# Reading side-chain swaps in a nanobody against a bacterial fibrillin-domain protein

The target was a bacterial plastid lipid-associated protein/fibrillin conserved domain-containing protein: MAGLRLPMIPTDSLPSGEDLLALERQCRRSGSGITMASLIGTWRLRATWSRDGTPAPAASAALLRGLGACLILSGEETDGALRIANQVNLGSLRLRFDGEAELTGRRPLLMFSFRSVRLSLGTLTLFERGLPQPDARRMPFFALIGLDREQGRLSARGRGGGLALWMR

The binder was a nanobody (VHH), numbered here sequentially along its chain, and it began as: QVQLQESGGGLVQAGGSLRLSCAASGIALSEVPAAWYRQTPGKQRERIAIIRRLGSTDYVDSVKGRFTISRDDAKNTMYLQMNSLIPEDTAVYYCNLIDRERSGTPNFWGRGTQVTVSS

The site lay mostly on the target's strands. It mixed acidic residues (Asp98, Glu100, Glu102), basic ones (Arg83, Arg96, Arg115) and nonpolar ones (Ile72, Ile84, Met111, Phe112), with Asp79 and Met139 in nearby loops. Every structure and outcome described here came from a model's predictions, and none from experiment.

Each mutant was compared with the parent, meaning the best design up to that point. The first parent was the starting nanobody, which the model could not place reliably on the target.

## The CDR2 and CDR3 loops

According to the prediction, Arg53Ile with Ser56Pro in CDR2 made the binder worse at holding the target. The swaps removed a charge and a hydroxyl, and proline restricts the backbone. Neither design had a dependable pose, so no contact could explain the decline.

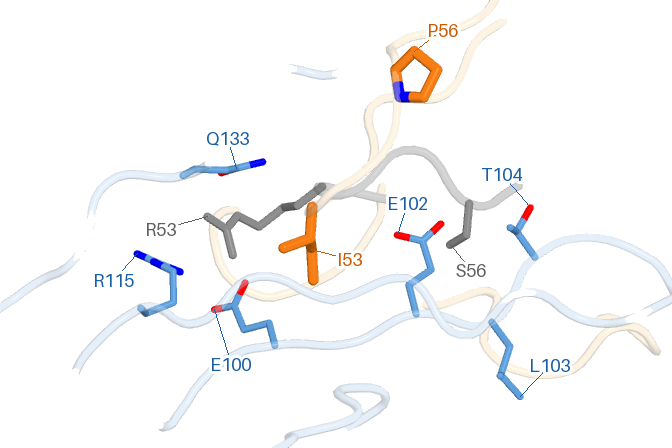
Arg53Ile and Ser56Pro near target Glu100, Glu102 and Arg115, with old side chains gray, new ones orange and target residues blue. These views use one predicted model apiece and draw its polar contacts as dashes; the text follows the consensus of the predictions, so the two can differ.

The affinity of the CDR3 mutant Arg102Trp probably sank below the parent's. A flexible cation became a broad, rigid ring, which generally needs a matching surface to lie against. The binder's position remained uncertain, leaving the cause unknown.

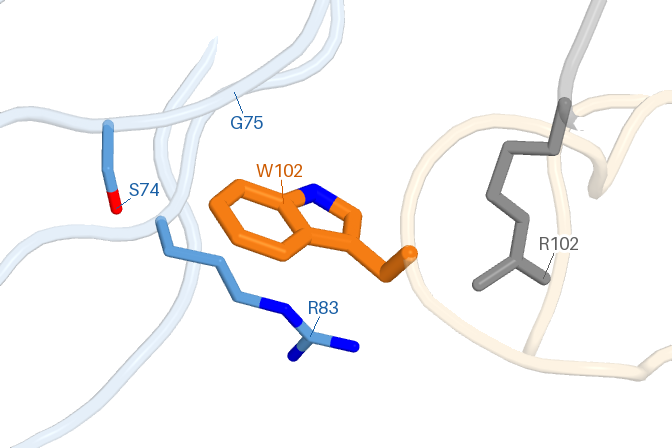
Arg102Trp with target Ser74, Gly75 and Arg83, the old binder overlaid on the new pose.

When the binder took on Leu54Met and Gly55Phe in CDR2, its engagement with the target was likely impaired. Methionine is more flexible than leucine, and phenylalanine adds bulk where glycine let the loop turn freely. Without a trustworthy pose, neither swap could be blamed.

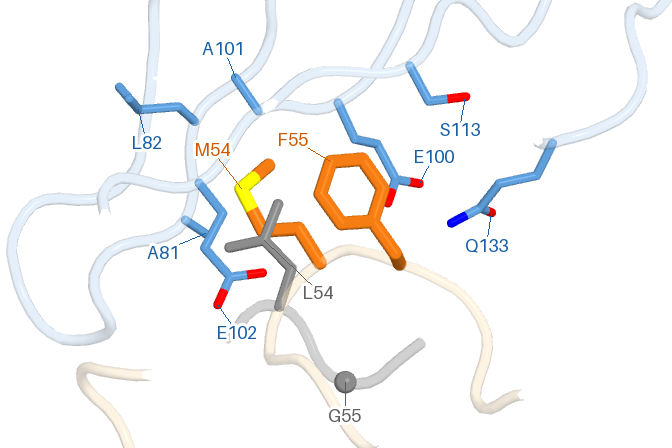
Leu54Met and Gly55Phe with target Ala81, Glu100 and Glu102, the old binder overlaid on the new pose.

With Arg53Pro and Arg102Trp both present, the binder's predicted hold stayed about the same. Since the tryptophan alone had done worse, the CDR2 proline may have offset its cost. There was still no settled pose to show how, and the parent was kept.

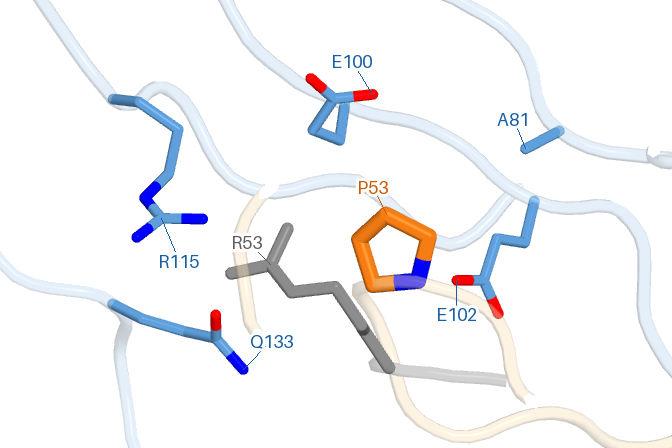
Arg53Pro near target Glu100, Glu102 and Arg115.

Incorporating Leu54Val and Ser56Asn was predicted to reduce affinity. This shortened a nonpolar side chain in CDR2 and enlarged a polar one. Once again the model offered no reliable contacts to interpret, and the starting sequence remained the parent.

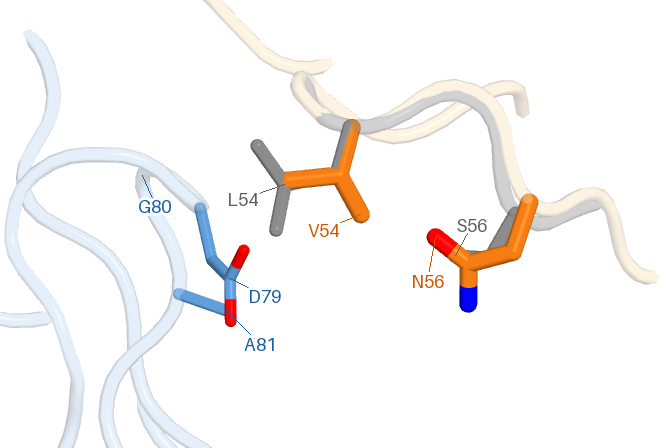
Leu54Val and Ser56Asn with target Asp79, Gly80 and Ala81, the old binder overlaid on the new pose.

## CDR1 and the middle of CDR2

Introducing Glu31Tyr and Pro33Val into CDR1 raised the binder's predicted affinity, and this mutant became the parent. The model now placed the binder with confidence. Its Val33 rested against target Asp79, while its Tyr31 found no consistent partner. Shedding a negative charge near a partly acidic site may have helped, as may freeing the backbone from proline, but the two swaps were not tested separately.

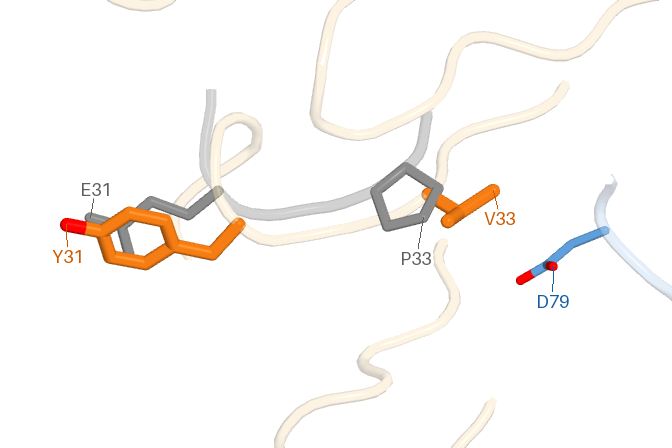
Pro33Val and Glu31Tyr with target Asp79.

The model judged that Arg52Asn in CDR2 made the binder much worse at holding the target. The parent's Arg52 had hydrogen-bonded to the backbone of target Asp79 and lain against that residue, Gly80 and Glu102. With asparagine, the pose became uncertain. Arginine's reach and positive charge probably suited the space between these acidic residues, which a short, neutral amide could not span.

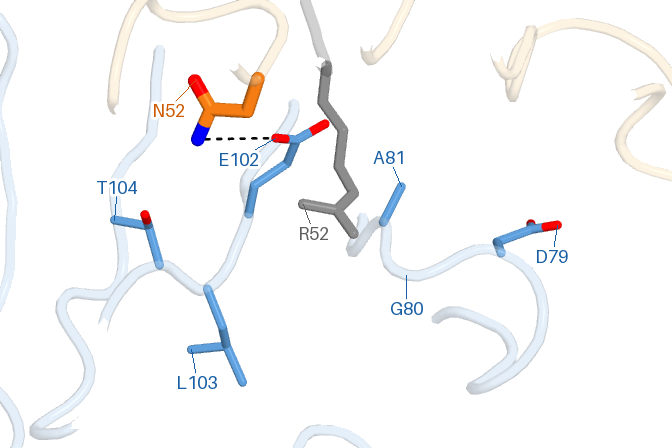
Arg52Asn with target Asp79, Gly80 and Glu102.

The mutant combining Arg52Gly, Gly55Gln, Arg100Tyr and Glu101Asp probably fell far below the parent in affinity, and it had no dependable pose. In the parent, binder Arg100 had formed a salt bridge with target Asp79, binder Gly55 had grazed target Glu102, and binder Glu101 had sat near the like charge of target Glu100. Losing Arg52 might have been enough, given the previous mutant, so little could be learned about the other swaps.

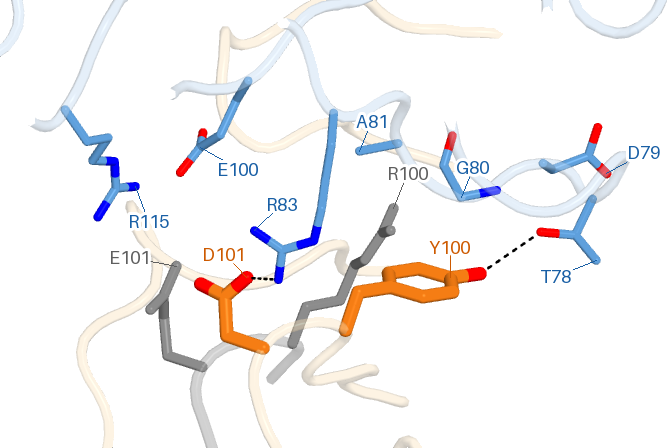
Arg100Tyr and Glu101Asp with target Asp79, Arg83 and Glu100.

When CDR2 took on Arg52Leu, Leu54Tyr, Gly55Ser and Thr57Ile, engagement was likely impaired severely, and the binder could no longer be placed. Leucine lacked the side-chain hydrogen-bond donors of Arg52. The parent's Leu54 had nestled among target Ala101, Glu102, Met111, Phe112, Ser113 and Met139, where tyrosine may have been too large. Binder Thr57 had made no lasting contact. With four swaps together, the cause stayed ambiguous.

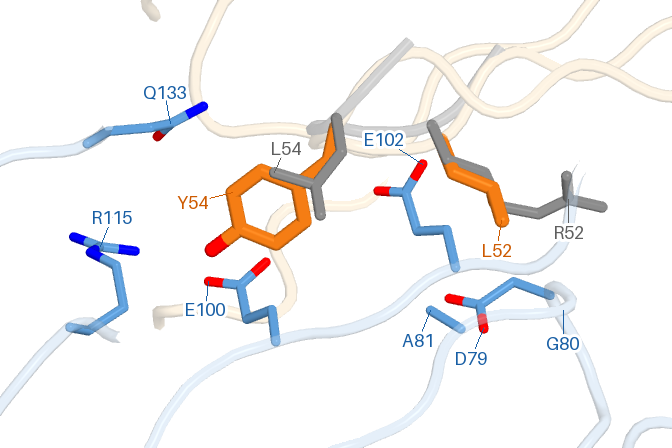
Leu54Tyr and Arg52Leu with target Asp79, Glu100 and Glu102, the mutant overlaid on the parent's pose.

With Leu54Glu alone, the binder's modelled hold loosened greatly and its pose was no longer reliable. Besides filling that largely nonpolar patch, Leu54 had made a backbone hydrogen bond to target Glu102. A carboxylate there would probably have had to give up water while sitting beside another negative charge. The parent still carried only the two CDR1 swaps.

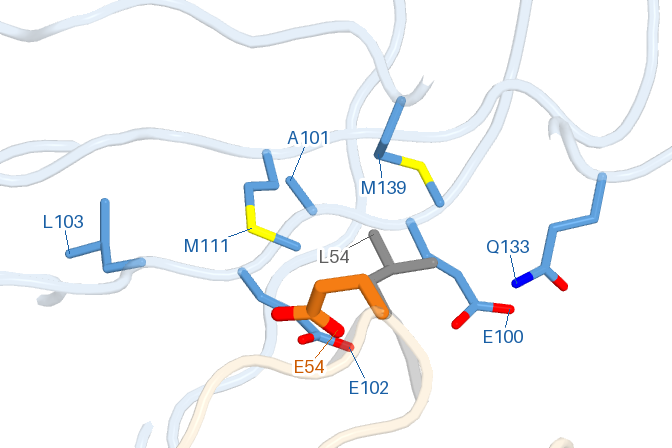
Leu54Glu with target Glu102, Met111 and Met139, the mutant overlaid on the parent's pose.

## CDR3 and its neighbouring loops

Incorporating Arg100His in CDR3 was predicted to boost affinity, and the swap was carried forward. The arginine had formed a salt bridge with target Asp79 but had also stood close to the positive charge of target Arg83. Histidine kept the packing against target Asp79 and Ala81 and replaced the salt bridge with a hydrogen bond. Being mostly neutral, it plausibly served the acid without repelling the base. Target Arg83 also gained a salt bridge with binder Glu101, although binder Arg53 now brought another positive charge near it.

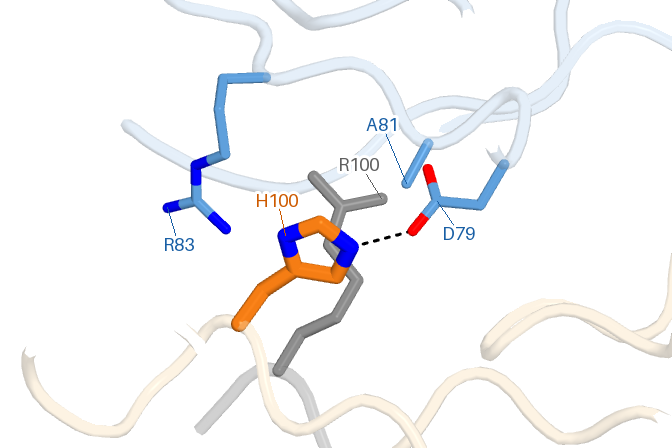
Arg100His with target Asp79, Ala81 and Arg83.

Introducing Ile50Phe, Arg53Pro, Arg102Trp and Pro106Arg raised predicted affinity by a large margin, and all four passed into the new parent. Binder Arg102 had lacked a stable partner, whereas Trp102 lay across target Ile72, Ser74, Arg83, Ile84, Ala85 and Asp98 and hydrogen-bonded to Asp98. An indole suits such a surface because it offers both a broad nonpolar face and a donor NH.

Binder Pro53 still touched target Glu100. It gave up arginine's salt bridge there and a backbone bond to target Glu102, but also ended the repulsion with target Arg83. Binder Phe50 leaned on target Asp79 as isoleucine had, and position 106 stayed out of steady contact. Elsewhere, binder His100 gained a backbone hydrogen bond to target Arg83, while binder Leu54 and Ser56 lost theirs to target Glu102.

The tryptophan was the most visible change, but it could not be credited alone. It had brought no gain in the starting sequence, even with Pro53, so its value probably depended on the surrounding design.

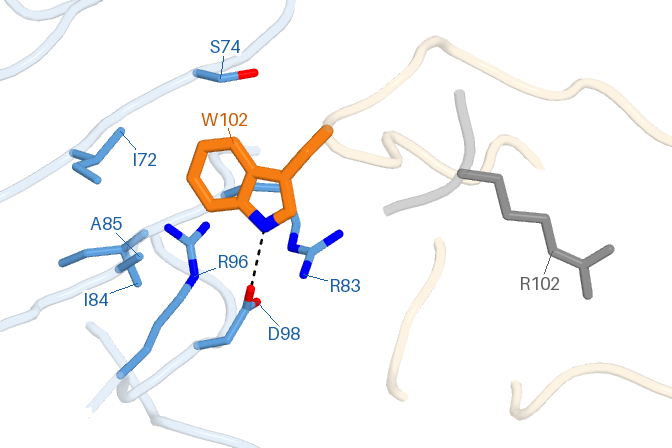
Arg102Trp with target Ile72, Arg83, Ala85 and Asp98, the old binder overlaid on the new pose.

By the model's account, restoring two starting residues with Tyr31Glu and Phe50Ile made the binder much worse at holding the target. The parent's Tyr31 had by now come to rest on target Arg115. Glutamate kept that contact and added a salt bridge, and binder Ile50 still met target Asp79. These contacts did not explain the loss, though they suggested that one or both aromatic rings mattered more than the new ion pair.

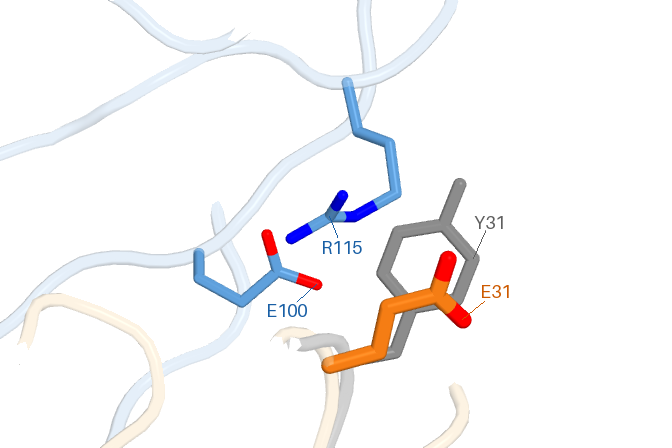
Tyr31Glu with target Glu100 and Arg115.

The affinity of the mutant carrying Tyr31Glu, Ser56Ala, Trp102Arg and Thr105Ser probably sank far below the parent's. Binder Arg102 formed a salt bridge with target Asp98, but it lost the tryptophan's broad packing and approached the positive charges of target Arg96 and Arg118. Binder Ala56 bonded to target Glu102 only through its backbone, Ser105 lost threonine's faint touch on target Glu76, and Glu31 again paired with target Arg115. Removing the indole was a plausible cause, though not an isolated one.

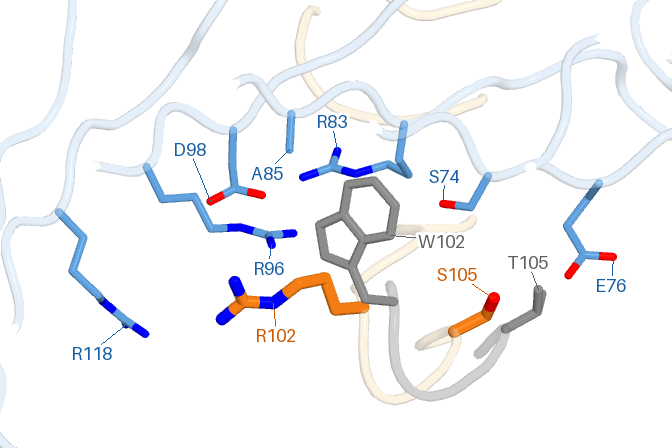
Trp102Arg and Thr105Ser with target Glu76, Arg96, Asp98 and Arg118.

## Positions along CDR2 and CDR1

When the binder took on Ser56Asp in CDR2, its engagement was likely impaired to a large degree. The serine had hydrogen-bonded to target Glu102. Aspartate managed a backbone bond but set its negative charge beside that glutamate. Trading a small hydroxyl donor for a repelling group probably accounted for the loss, and renewed contact between binder Arg52 and target Gly80 did not make up for it.

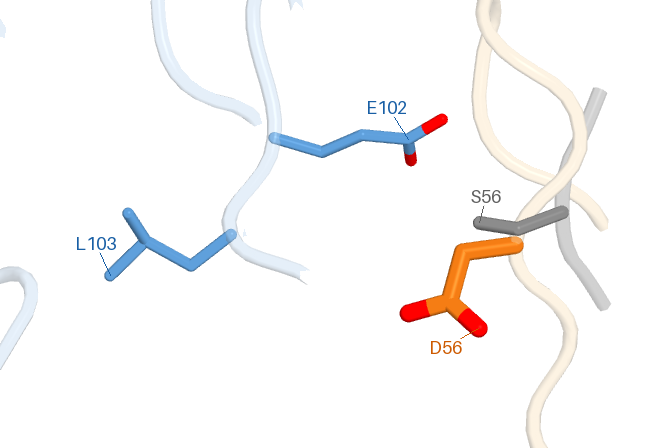
Ser56Asp with target Glu102 and Leu103.

With Phe50Tyr and Glu101Ile present, the predicted hold loosened sharply. Binder Tyr50 lay against target Asp79 as phenylalanine had, and binder Ile101, like the glutamate before it, only brushed target Arg83. Binder His100 even gained packing on that arginine. An ill-fitting hydroxyl or the loss of an acid near Arg83 may have mattered, but the contacts gave no clear answer.

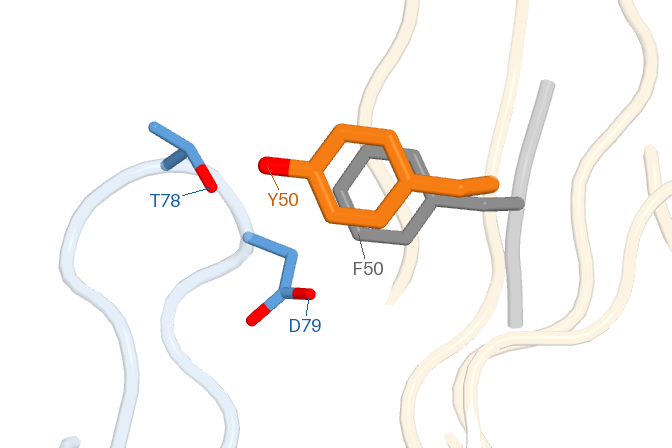
Phe50Tyr with target Thr78 and Asp79.

Incorporating Tyr31Trp in CDR1 was expected to reduce affinity. Both rings lay against target Arg115, as aromatic side chains often do with arginine, so the contacts did not reveal why. Tyrosine's size or hydroxyl may simply have fitted this spot better.

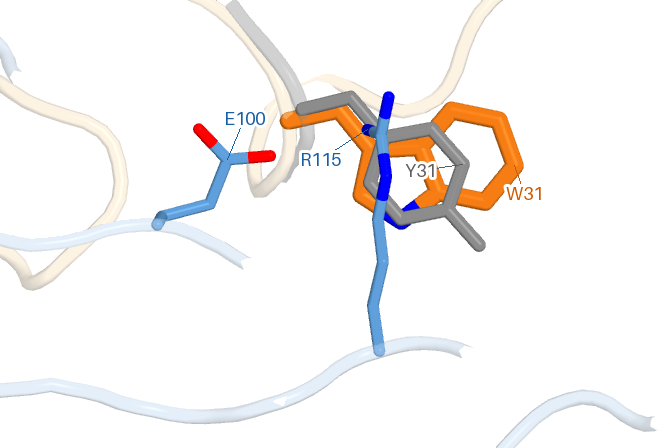
Tyr31Trp with target Glu100 and Arg115.

Introducing Leu54Ser into CDR2 lowered predicted affinity greatly and left the binder without a reliable pose. In this parent, Leu54 had packed among target Glu100, Ala101, Glu102, Met111, Phe112 and Met139. Serine was probably too small and polar to fill that space. Together with the glutamate mutant, this pointed to a need for a well-fitting nonpolar side chain.

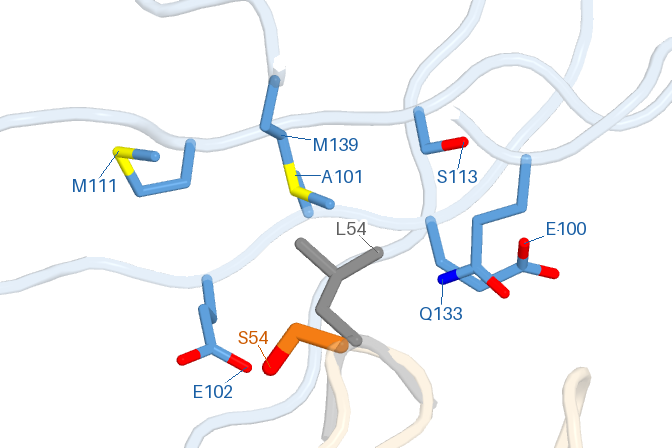
Leu54Ser with target Glu102, Met111 and Met139, the mutant overlaid on the parent's pose.

## The interface as a whole

The best design carried Glu31Tyr, Pro33Val, Ile50Phe, Arg53Pro, Arg100His, Arg102Trp and Pro106Arg. It had a confidently modelled interface and was predicted to bind far better than the starting nanobody.

Its sequence was: QVQLQESGGGLVQAGGSLRLSCAASGIALSYVVAAWYRQTPGKQRERIAFIRPLGSTDYVDSVKGRFTISRDDAKNTMYLQMNSLIPEDTAVYYCNLIDHEWSGTRNFWGRGTQVTVSS

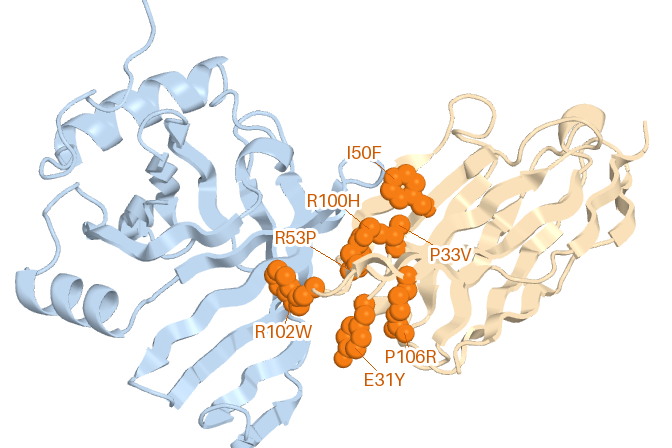
The final complex, with the target pale blue, the binder pale orange and the side chains that differ from the start as orange spheres.

In CDR2, the predictions favored a long, positive Arg52 reaching the backbone of target Asp79, a nonpolar Leu54 against target Met111, Phe112 and Met139, and a small, neutral Ser56 bonding to target Glu102. They also favored His100 over arginine between target Asp79 and Arg83, and Tyr31 over tryptophan against target Arg115. Single swaps supported each of these choices.

Other preferences rested on combined swaps. Binder Trp102 supplied a broad ring and a hydrogen bond across the strands from target Ile72 to Asp98. Binder Val33 and Phe50 gave nonpolar packing against target Asp79, and Pro53 against target Glu100. The unchanged framework residue Arg47 bonded to the backbone of target Thr78, but was never varied.

The predictions argued against shortening binder Arg52, making position 54 polar, placing acids beside target Glu102, and bringing positive charges near target Arg83 or Arg96. Overall they favored close packing and well-placed hydrogen bonds over salt bridges that came with a like charge nearby or at the cost of an aromatic ring.